The surface this antibody Fv covers is a stretch of β-strands bearing several acidic side chains, an adjoining helix, and a C-terminal tail rich in hydrophobic residues. It belongs to a DUF7336 domain-containing protein from Chryseobacterium, and the sequence used may be just one domain.

Target sequence: MKNFIYTLEHIYRDESHTDCKLLGFFDDLRELERIKNIASKFSGFKDYPHGFTIKKNELDKVHWNVGFHTIVGEIGRDYLPDEDLIDEDTYIAQNLKSIFSISHIYTVDTSTDDERIIGAFSNLVMAEQVVEQLKEQPGFKDYPENFIIDEVELNQLLWTSGF

Starting design: VH: EVKLVESGGGLGQPGGSLRLSCATSGFTGRALYSNWARQPPGKALEWLGFISSSSSGGTTEYSASVKGRFTISRDNSQGILYLQMNTLRAEDSATYYCARRDFSFSSYWGQGTSVTVSS VL: DVLMTQTPLSLPVSLGDQASISCRFSQSDDDDDLDLFLEWYLQKSGQSPKLLIYKASNRASGVPDRFSGSGSGTDFTLKISRVEAEDLGVYYCFQSFEEPNTFGGGTKLEIK

Computed backbone of the complex, before any changes:
Amino acid sequence: MKNFIYTLEHIYRDESHTDCKLLGFFDDLRELERIKNIASKFSGFKDYPHGFTIKKNELDKVHWNVGFHTIVGEIGRDYLPDEDLIDEDTYIAQNLKSIFSISHIYTVDTSTDDERIIGAFSNLVMAEQVVEQLKEQPGFKDYPENFIIDEVELNQLLWTSGF
Amino acid sequence: EVKLVESGGGLGQPGGSLRLSCATSGFTGRALYSNWARQPPGKALEWLGFISSSSSGGTTEYSASVKGRFTISRDNSQGILYLQMNTLRAEDSATYYCARRDFSFSSYWGQGTSVTVSS
Amino acid sequence: DVLMTQTPLSLPVSLGDQASISCRFSQSDDDDDLDLFLEWYLQKSGQSPKLLIYKASNRASGVPDRFSGSGSGTDFTLKISRVEAEDLGVYYCFQSFEEPNTFGGGTKLEIK
């Protein structure tokens, strides 16, 4: 049995760039739809309504086991996607006010970051243990101070505008 | 310990330029927005503009009072927020604050740096 | 632009009094979600502003429970149940609903 939450994102793409904004984490789909309707009015989002994306996400799952790195002759992709979550195999996370988001940010140059959102975790101790385990992995071990744990309230809008 | 420290304030001339810096250190959370605000002596706070997080490309917006004259930018490698102030005017005399809002909704302000534009 | 009208401009009190400060959005549209973008700040003399309330009613970390925010529509209120000496200063409401973001004009909480 696996706990899950919903994420609400807005993804804008043009021919050269993708801009992904994580708008929030939700255990209440009614609140998610309310927040999406509010965000759809923002000047940065209102002209791009197809960018809103709702996903089920497995709680307490690591989506990146390596950080930004370059291997001679290739750049590895080590993203670990969720499998398709079906209702009979999963339970919505309940009794949580917040989740703990883990990120790792590598600054490629003065204006460009590689950001890896490692996952959403049900408690701080688990999130801290995951960070300590990941610090030995390629890309992460050279920048162990670049891990970020944020406590993020469920069912709240993170962004105040579409920009 | 988290800190925002403004610097670069001082005396400016009308039509001149100043560049303010906001050094950040000790933060453990992700920034959502970084802002500049100002306060003329004895007057209310005035929002000047923001820059959104680097993961979104750093979109900027400005108040009408400074749009076209001031530019907000960021050096991600140093964790420094900048306010480039061009075409200075006497009404730009104020204490300037940088402020940061994190994904946790925590809010942080620097101590402020004073700018005086001579008449 | 959204204009934030704060009242009163000055609020003289005795220590232990209840204080109430109002903030009104200029827009009269009944968009019910303005509370998501409404914040309250306190600036003590010689100090930087400090966040008290976010999303109209949520106390920021470390803010005493004698502070409470409420309101709906375009009208919002900050209340202090028992004023203490450290509560003196200038209170600002702030909106991030539309750009340019705006502060209210401020309310000076001071001793009679």

Structures and binding changes alike come from computational prediction, with nothing measured at the bench. Numbering runs sequentially along each chain. Binder residues are marked VH or VL, and unmarked residues are the target's. Each round is compared with the baseline, the best design up to that point.

Round 1 makes VH Gly29→Ser in CDR-H1, which is predicted to be advantageous. The glycine only grazes Ile148 and Asp150, whereas the serine hydrogen-bonds to Asp150. A small hydroxyl suits a nearby carboxylate, and that bond plausibly explains the gain, although VH Arg101 also picks up contacts with Phe163. The serine enters the baseline.

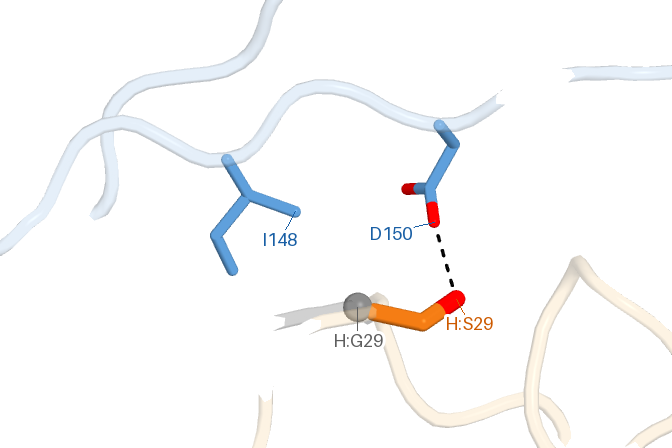
VH Gly29→Ser beside Ile148 and Asp150, with the old side chain in gray, the new one in orange and target residues in blue. Each close-up shows one of several predicted models, with close polar atoms joined by dashes; only those that persist from model to model count as bonds in the text.

In round 2, VL Phe97→Leu in CDR-L3 is predicted to bind better. The phenylalanine brushes Phe42, and the leucine brushes both Phe42 and Ile38 of the helix. Such light contact does little to explain the result, and the other changes are scattered gains and losses in VH. The leucine is kept.

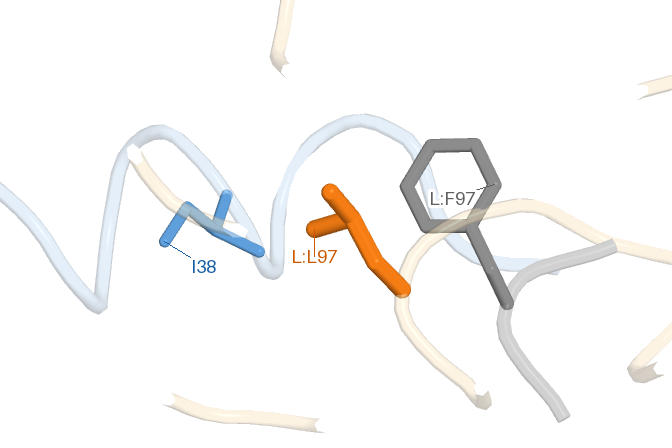
VL Phe97→Leu, shown with Ile38.

Round 3 tries VL Asn58→Lys in CDR-L2, and predicted affinity is essentially unchanged. The asparagine hardly reaches Glu153, while the longer, positive lysine forms a salt bridge with it. The charges match, but the pairing may earn little more than it costs to draw both groups out of water. The baseline stays as it is.

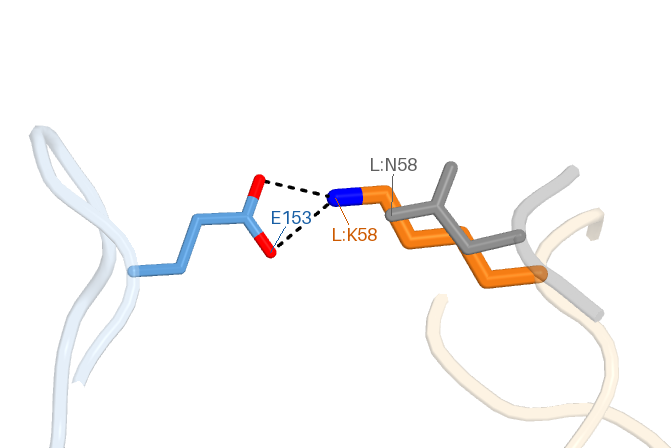
VL Asn58→Lys, shown with Glu153.

Round 4 combines VH Asp102→Thr, VL Asn58→Lys, VL Glu99→Lys and VL Asn101→Pro, and the set is predicted to be helpful. The pose shifts. In CDR-L3, VL residue 99 trades its hydrogen bonds with Ser43 for packing against Phe163, the target's last residue. VL Pro101 lies against the same ring, where the asparagine had no lasting contact, and VH Phe50 joins them. VL Lys58 again pairs with Glu153, while VH residue 102 has no stable contact in either form.

Enclosing Phe163 may account for the gain, as may shedding negative charge opposite an acidic target, but no single mutation can be credited. All four carry forward.

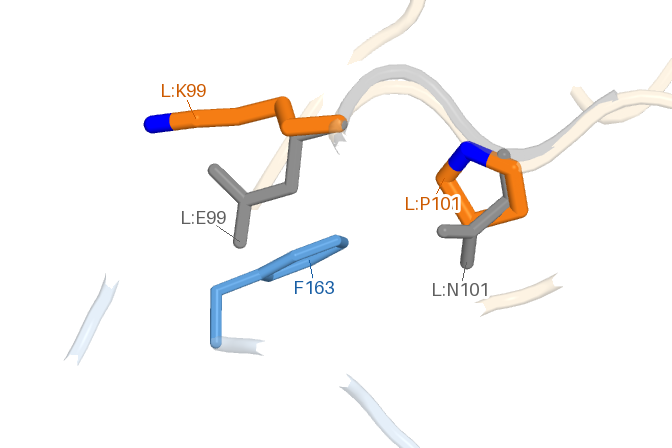
VL Glu99→Lys and VL Asn101→Pro with Phe163, the old binder superimposed on the new pose.

With VH Ser56→Asn in CDR-H2, round 5 is predicted to bind worse. The serine rests against Trp159. The asparagine keeps that contact, reaches Lys21 and hydrogen-bonds to the backbone of Leu22. These additions do not explain the loss, though a larger amide may sit awkwardly so near the strand. The serine stays.

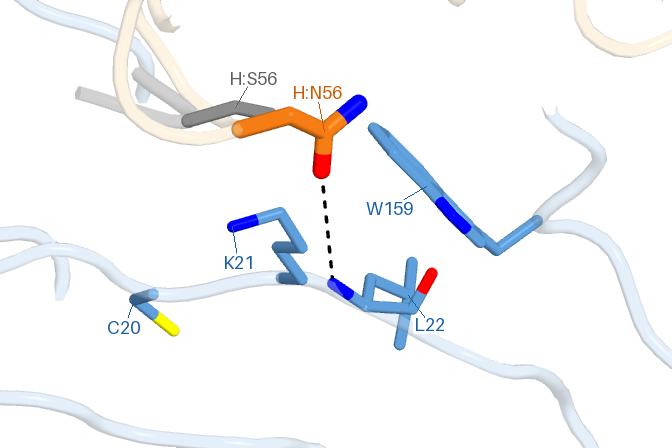
VH Ser56→Asn among Cys20, Lys21, Leu22 and Trp159.

Round 6 adds a hydroxyl in CDR-H3 through VH Phe105→Tyr, which is predicted to be harmful. The phenylalanine packs against Leu158 and Thr160. The tyrosine holds Leu158 and hydrogen-bonds to the Leu157 backbone but gives up Thr160, while VH Leu32 and VH Ser56 lose Trp159. Accommodating the hydroxyl may disturb how the tail lies, and the phenylalanine is retained.

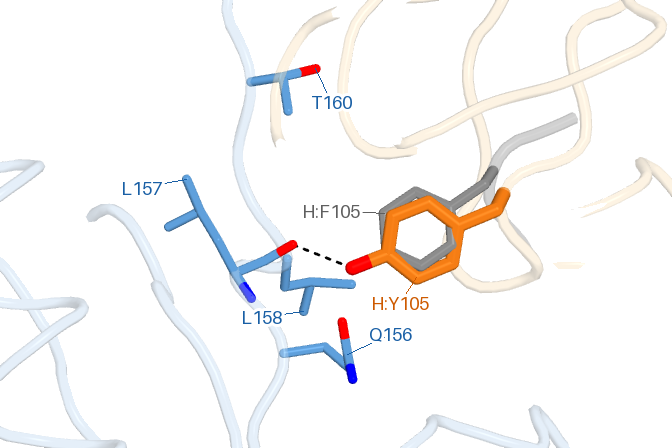
VH Phe105→Tyr with Gln156, Leu157, Leu158 and Thr160.

Predicted affinity is lower for round 7's mutation, VH Tyr33→Leu in CDR-H1. The tyrosine lies against Trp159 and Thr160 and hydrogen-bonds to both the side chain and backbone of Thr160. Leucine still packs there, and reaches Ser161, but its side chain cannot form those bonds. The position seems to need polar bonding as well as bulk, so the tyrosine remains.

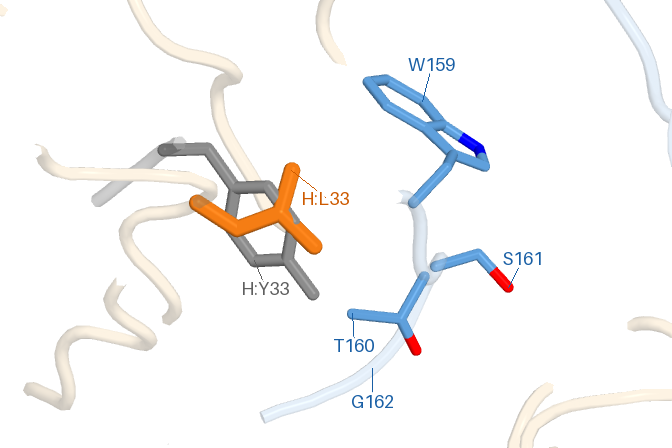
VH Tyr33→Leu with Trp159, Thr160, Ser161 and Gly162.

Round 8 brings together VH Ser29→Lys, VH Tyr33→Gln, VH Thr59→Val and VL Asp30→Thr, a combination predicted to be damaging. VH Lys29 only skims Asp150 and its neighbours, losing the serine's hydrogen bond despite its complementary charge. VH Gln33 keeps a bond to Thr160 but lacks the ring's packing against Trp159. VH Val59 settles against Asp19, and VL residue 30 has no persistent contact before or after. The losses at VH 29 and 33 are likely causes, though they cannot be separated. None of the mutations is kept.

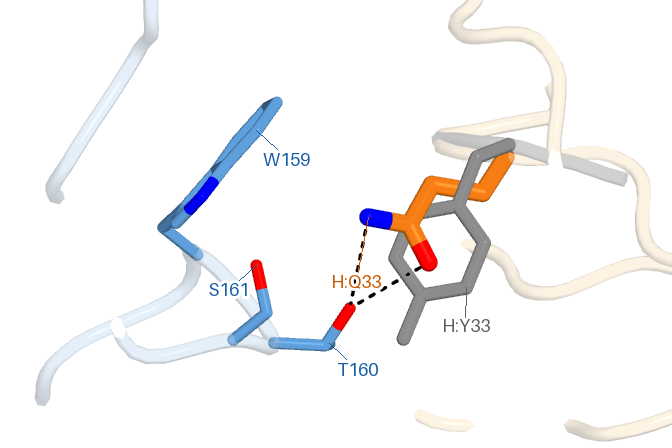
VH Tyr33→Gln with Trp159, Thr160 and Ser161.

Round 9 makes VH Arg30→Val, VH Leu32→Ile, VH Arg101→Pro and VL Ser96→Tyr, and predicted affinity is far lower. No reliable pose emerges, so only the old contacts offer clues. VH Arg30 pairs with Glu115, VH Leu32 rests on Trp159, VH Arg101 grazes Thr160, and VL Ser96 hydrogen-bonds to the tail's backbone at Thr160 and Gly162. Losing the salt bridge, crowding the tail with a tyrosine or constraining CDR-H3 with a proline could each contribute. The baseline stands.

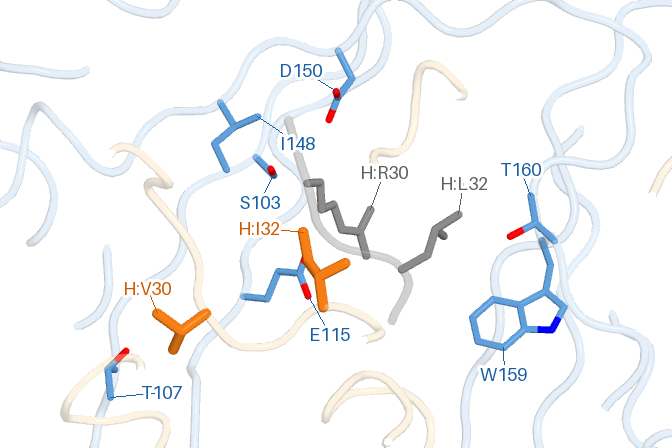
VH Arg30→Val and VH Leu32→Ile, superimposed on the earlier design's pose, with Ser103, Thr107, Glu115, Ile148, Asp150, Trp159 and Thr160.

The reversion in round 10, VL Leu97→Phe, is predicted to be harmless, with no clear gain. Both side chains pack against Phe42 in the present pose. Leucine's advantage in round 2 therefore seems to depend on the surrounding design, and either hydrophobic residue now serves. The baseline keeps leucine.

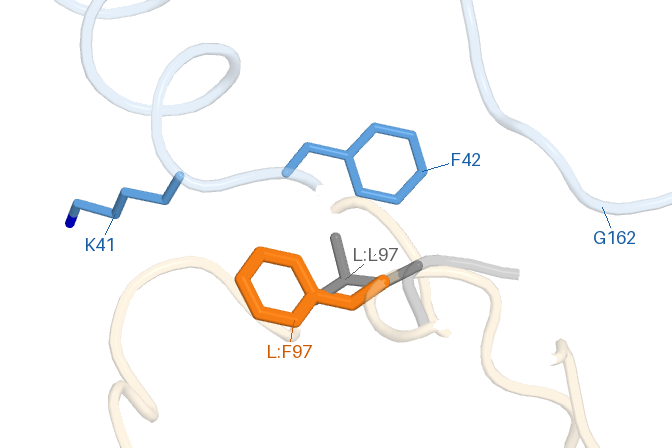
VL Leu97→Phe with Lys41, Phe42 and Gly162.

Round 11, with VH Tyr33→Asn, VH Ser55→Phe, VH Ser104→Val and VL Phe37→Trp, is predicted to bind far worse. The pose moves, and VH Asn33 bonds to the Gly162 backbone in place of the tyrosine's hold on Trp159 and Thr160. VH Phe55 packs against Cys20 and Glu115 but cannot supply the serine's hydrogen bond to that carboxylate. VH Val104 gains contact with Glu151, Val152 and Glu153, and VL Trp37 exchanges Ser161 for Trp159. The added hydrophobic contact apparently fails to repay the lost polar bonds, and the set is dropped.

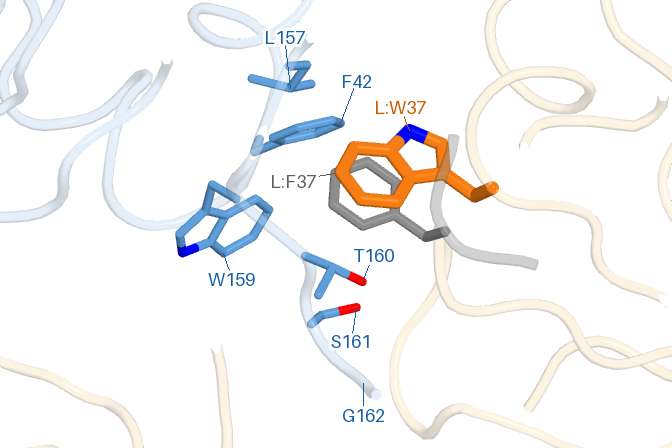
VL Phe37→Trp with Phe42, Leu157, Trp159, Thr160, Ser161 and Gly162.

For round 12's VH Tyr33→Asp, VH Ser54→Thr, VH Gly57→Leu and VH Phe103→Arg, predicted affinity is lower. In a shifted pose, VH Asp33 scarcely meets the tail, VH Thr54 leaves Asp113, and VH Leu57 reaches His17. VH Arg103 keeps Leu22 and forms a salt bridge with Glu115, but abandons the phenylalanine's packing against Asp150 and Leu158. CDR-H1 also loses its hydrogen bonds to Asp150. Giving up two well-placed rings may outweigh the new charge pair, though the cause is not isolated. The baseline is unchanged.

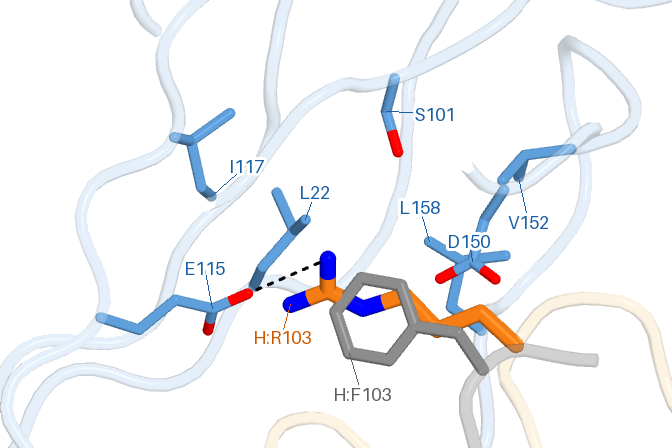
VH Phe103→Arg with Leu22, Ser101, Glu115, Ile117, Asp150, Val152 and Leu158.

In round 13, VH Arg30→Ile is predicted to be damaging. The arginine forms a salt bridge with Glu115 and a backbone hydrogen bond with Asp150. Isoleucine has neither, packing instead against Ser103 and Ile148. This acidic patch appears to favor a long, positive side chain over a branched hydrophobic one, which also fits the valine in round 9. The arginine stays.

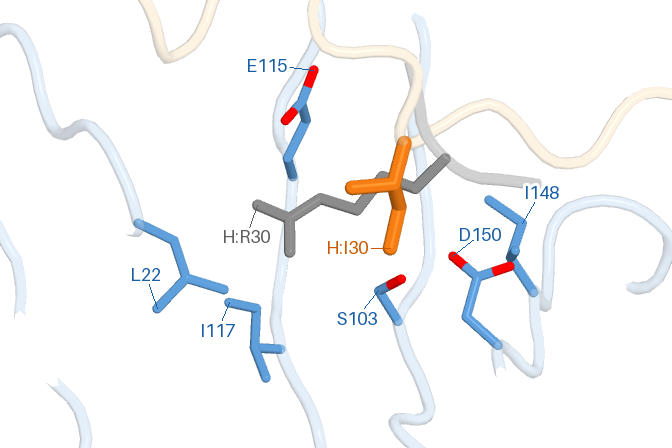
VH Arg30→Ile with Leu22, Ser103, Glu115, Ile117, Ile148 and Asp150.

Round 14 introduces VH Ser34→Thr, which is predicted to be advantageous. Neither residue makes sustained contact with the target. Elsewhere, VH Trp47 meets Phe163, and VH Ser56 leaves Trp159 to hydrogen-bond with the Cys20 backbone. The added methyl may settle the binder's own loops, but the same contact changes appear in round 10 without benefit, so the reason is uncertain. The threonine is adopted.

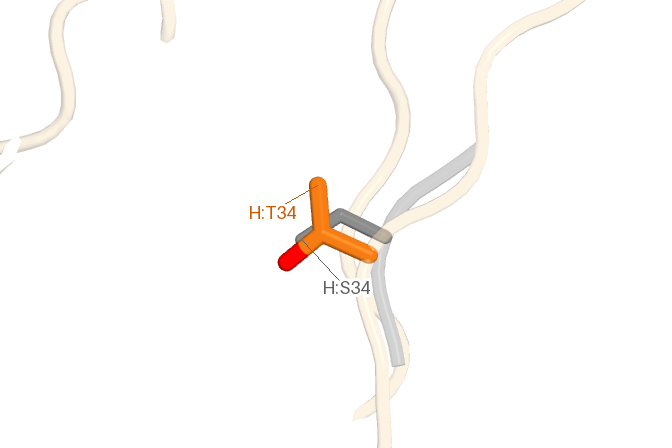
VH Ser34→Thr, with no target residue near enough to be drawn.

The best design overall carries VH Gly29→Ser, Ser34→Thr and Asp102→Thr, together with VL Asn58→Lys, Phe97→Leu, Glu99→Lys and Asn101→Pro. It is predicted to bind far better than the starting design, and its interface is modelled with confidence.

Final design: VH: EVKLVESGGGLGQPGGSLRLSCATSGFTSRALYTNWARQPPGKALEWLGFISSSSSGGTTEYSASVKGRFTISRDNSQGILYLQMNTLRAEDSATYYCARRTFSFSSYWGQGTSVTVSS VL: DVLMTQTPLSLPVSLGDQASISCRFSQSDDDDDLDLFLEWYLQKSGQSPKLLIYKASKRASGVPDRFSGSGSGTDFTLKISRVEAEDLGVYYCFQSLEKPPTFGGGTKLEIK

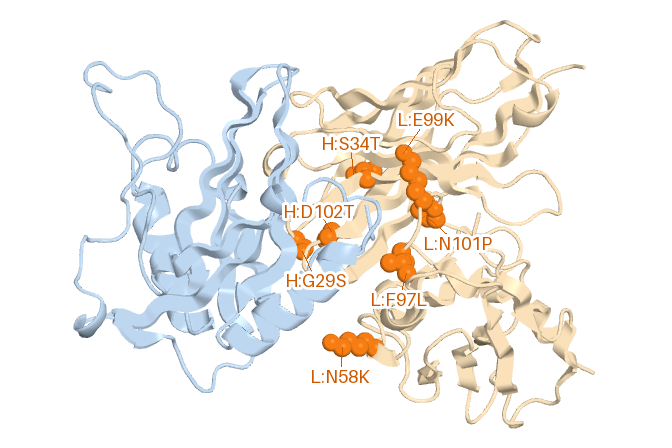
The whole final complex, with the target in pale blue, the binder in pale orange and side chains that differ from the start as orange spheres.

The predictions favor a binder that holds both the acidic strands and the tail. On the strands, that means a small hydroxyl at VH 29 for Asp150 and an arginine at VH 30 for Glu115. Along the tail, they favor tyrosine at VH 33, offering both a ring for Trp159 and hydrogen bonds for Thr160, and phenylalanine at VH 105 against Leu158. VH 56 does better as serine than asparagine, while VL 97 accepts leucine or phenylalanine beside Phe42. Threonine is preferred at VH 34, apparently for indirect reasons.

Other features rest only on combined mutations and are less certain: serines at VH 54 and 55 facing Asp113 and Glu115, phenylalanines at VH 103 and VL 37, a small residue at VL 96 beside the tail's backbone, and VL Lys99 and VL Pro101 around Phe163. The modelled results argue against replacing VH Tyr33, trading polar partners of the target's acids for hydrophobic bulk, or assuming that an extra hydrogen bond or salt bridge is itself an improvement.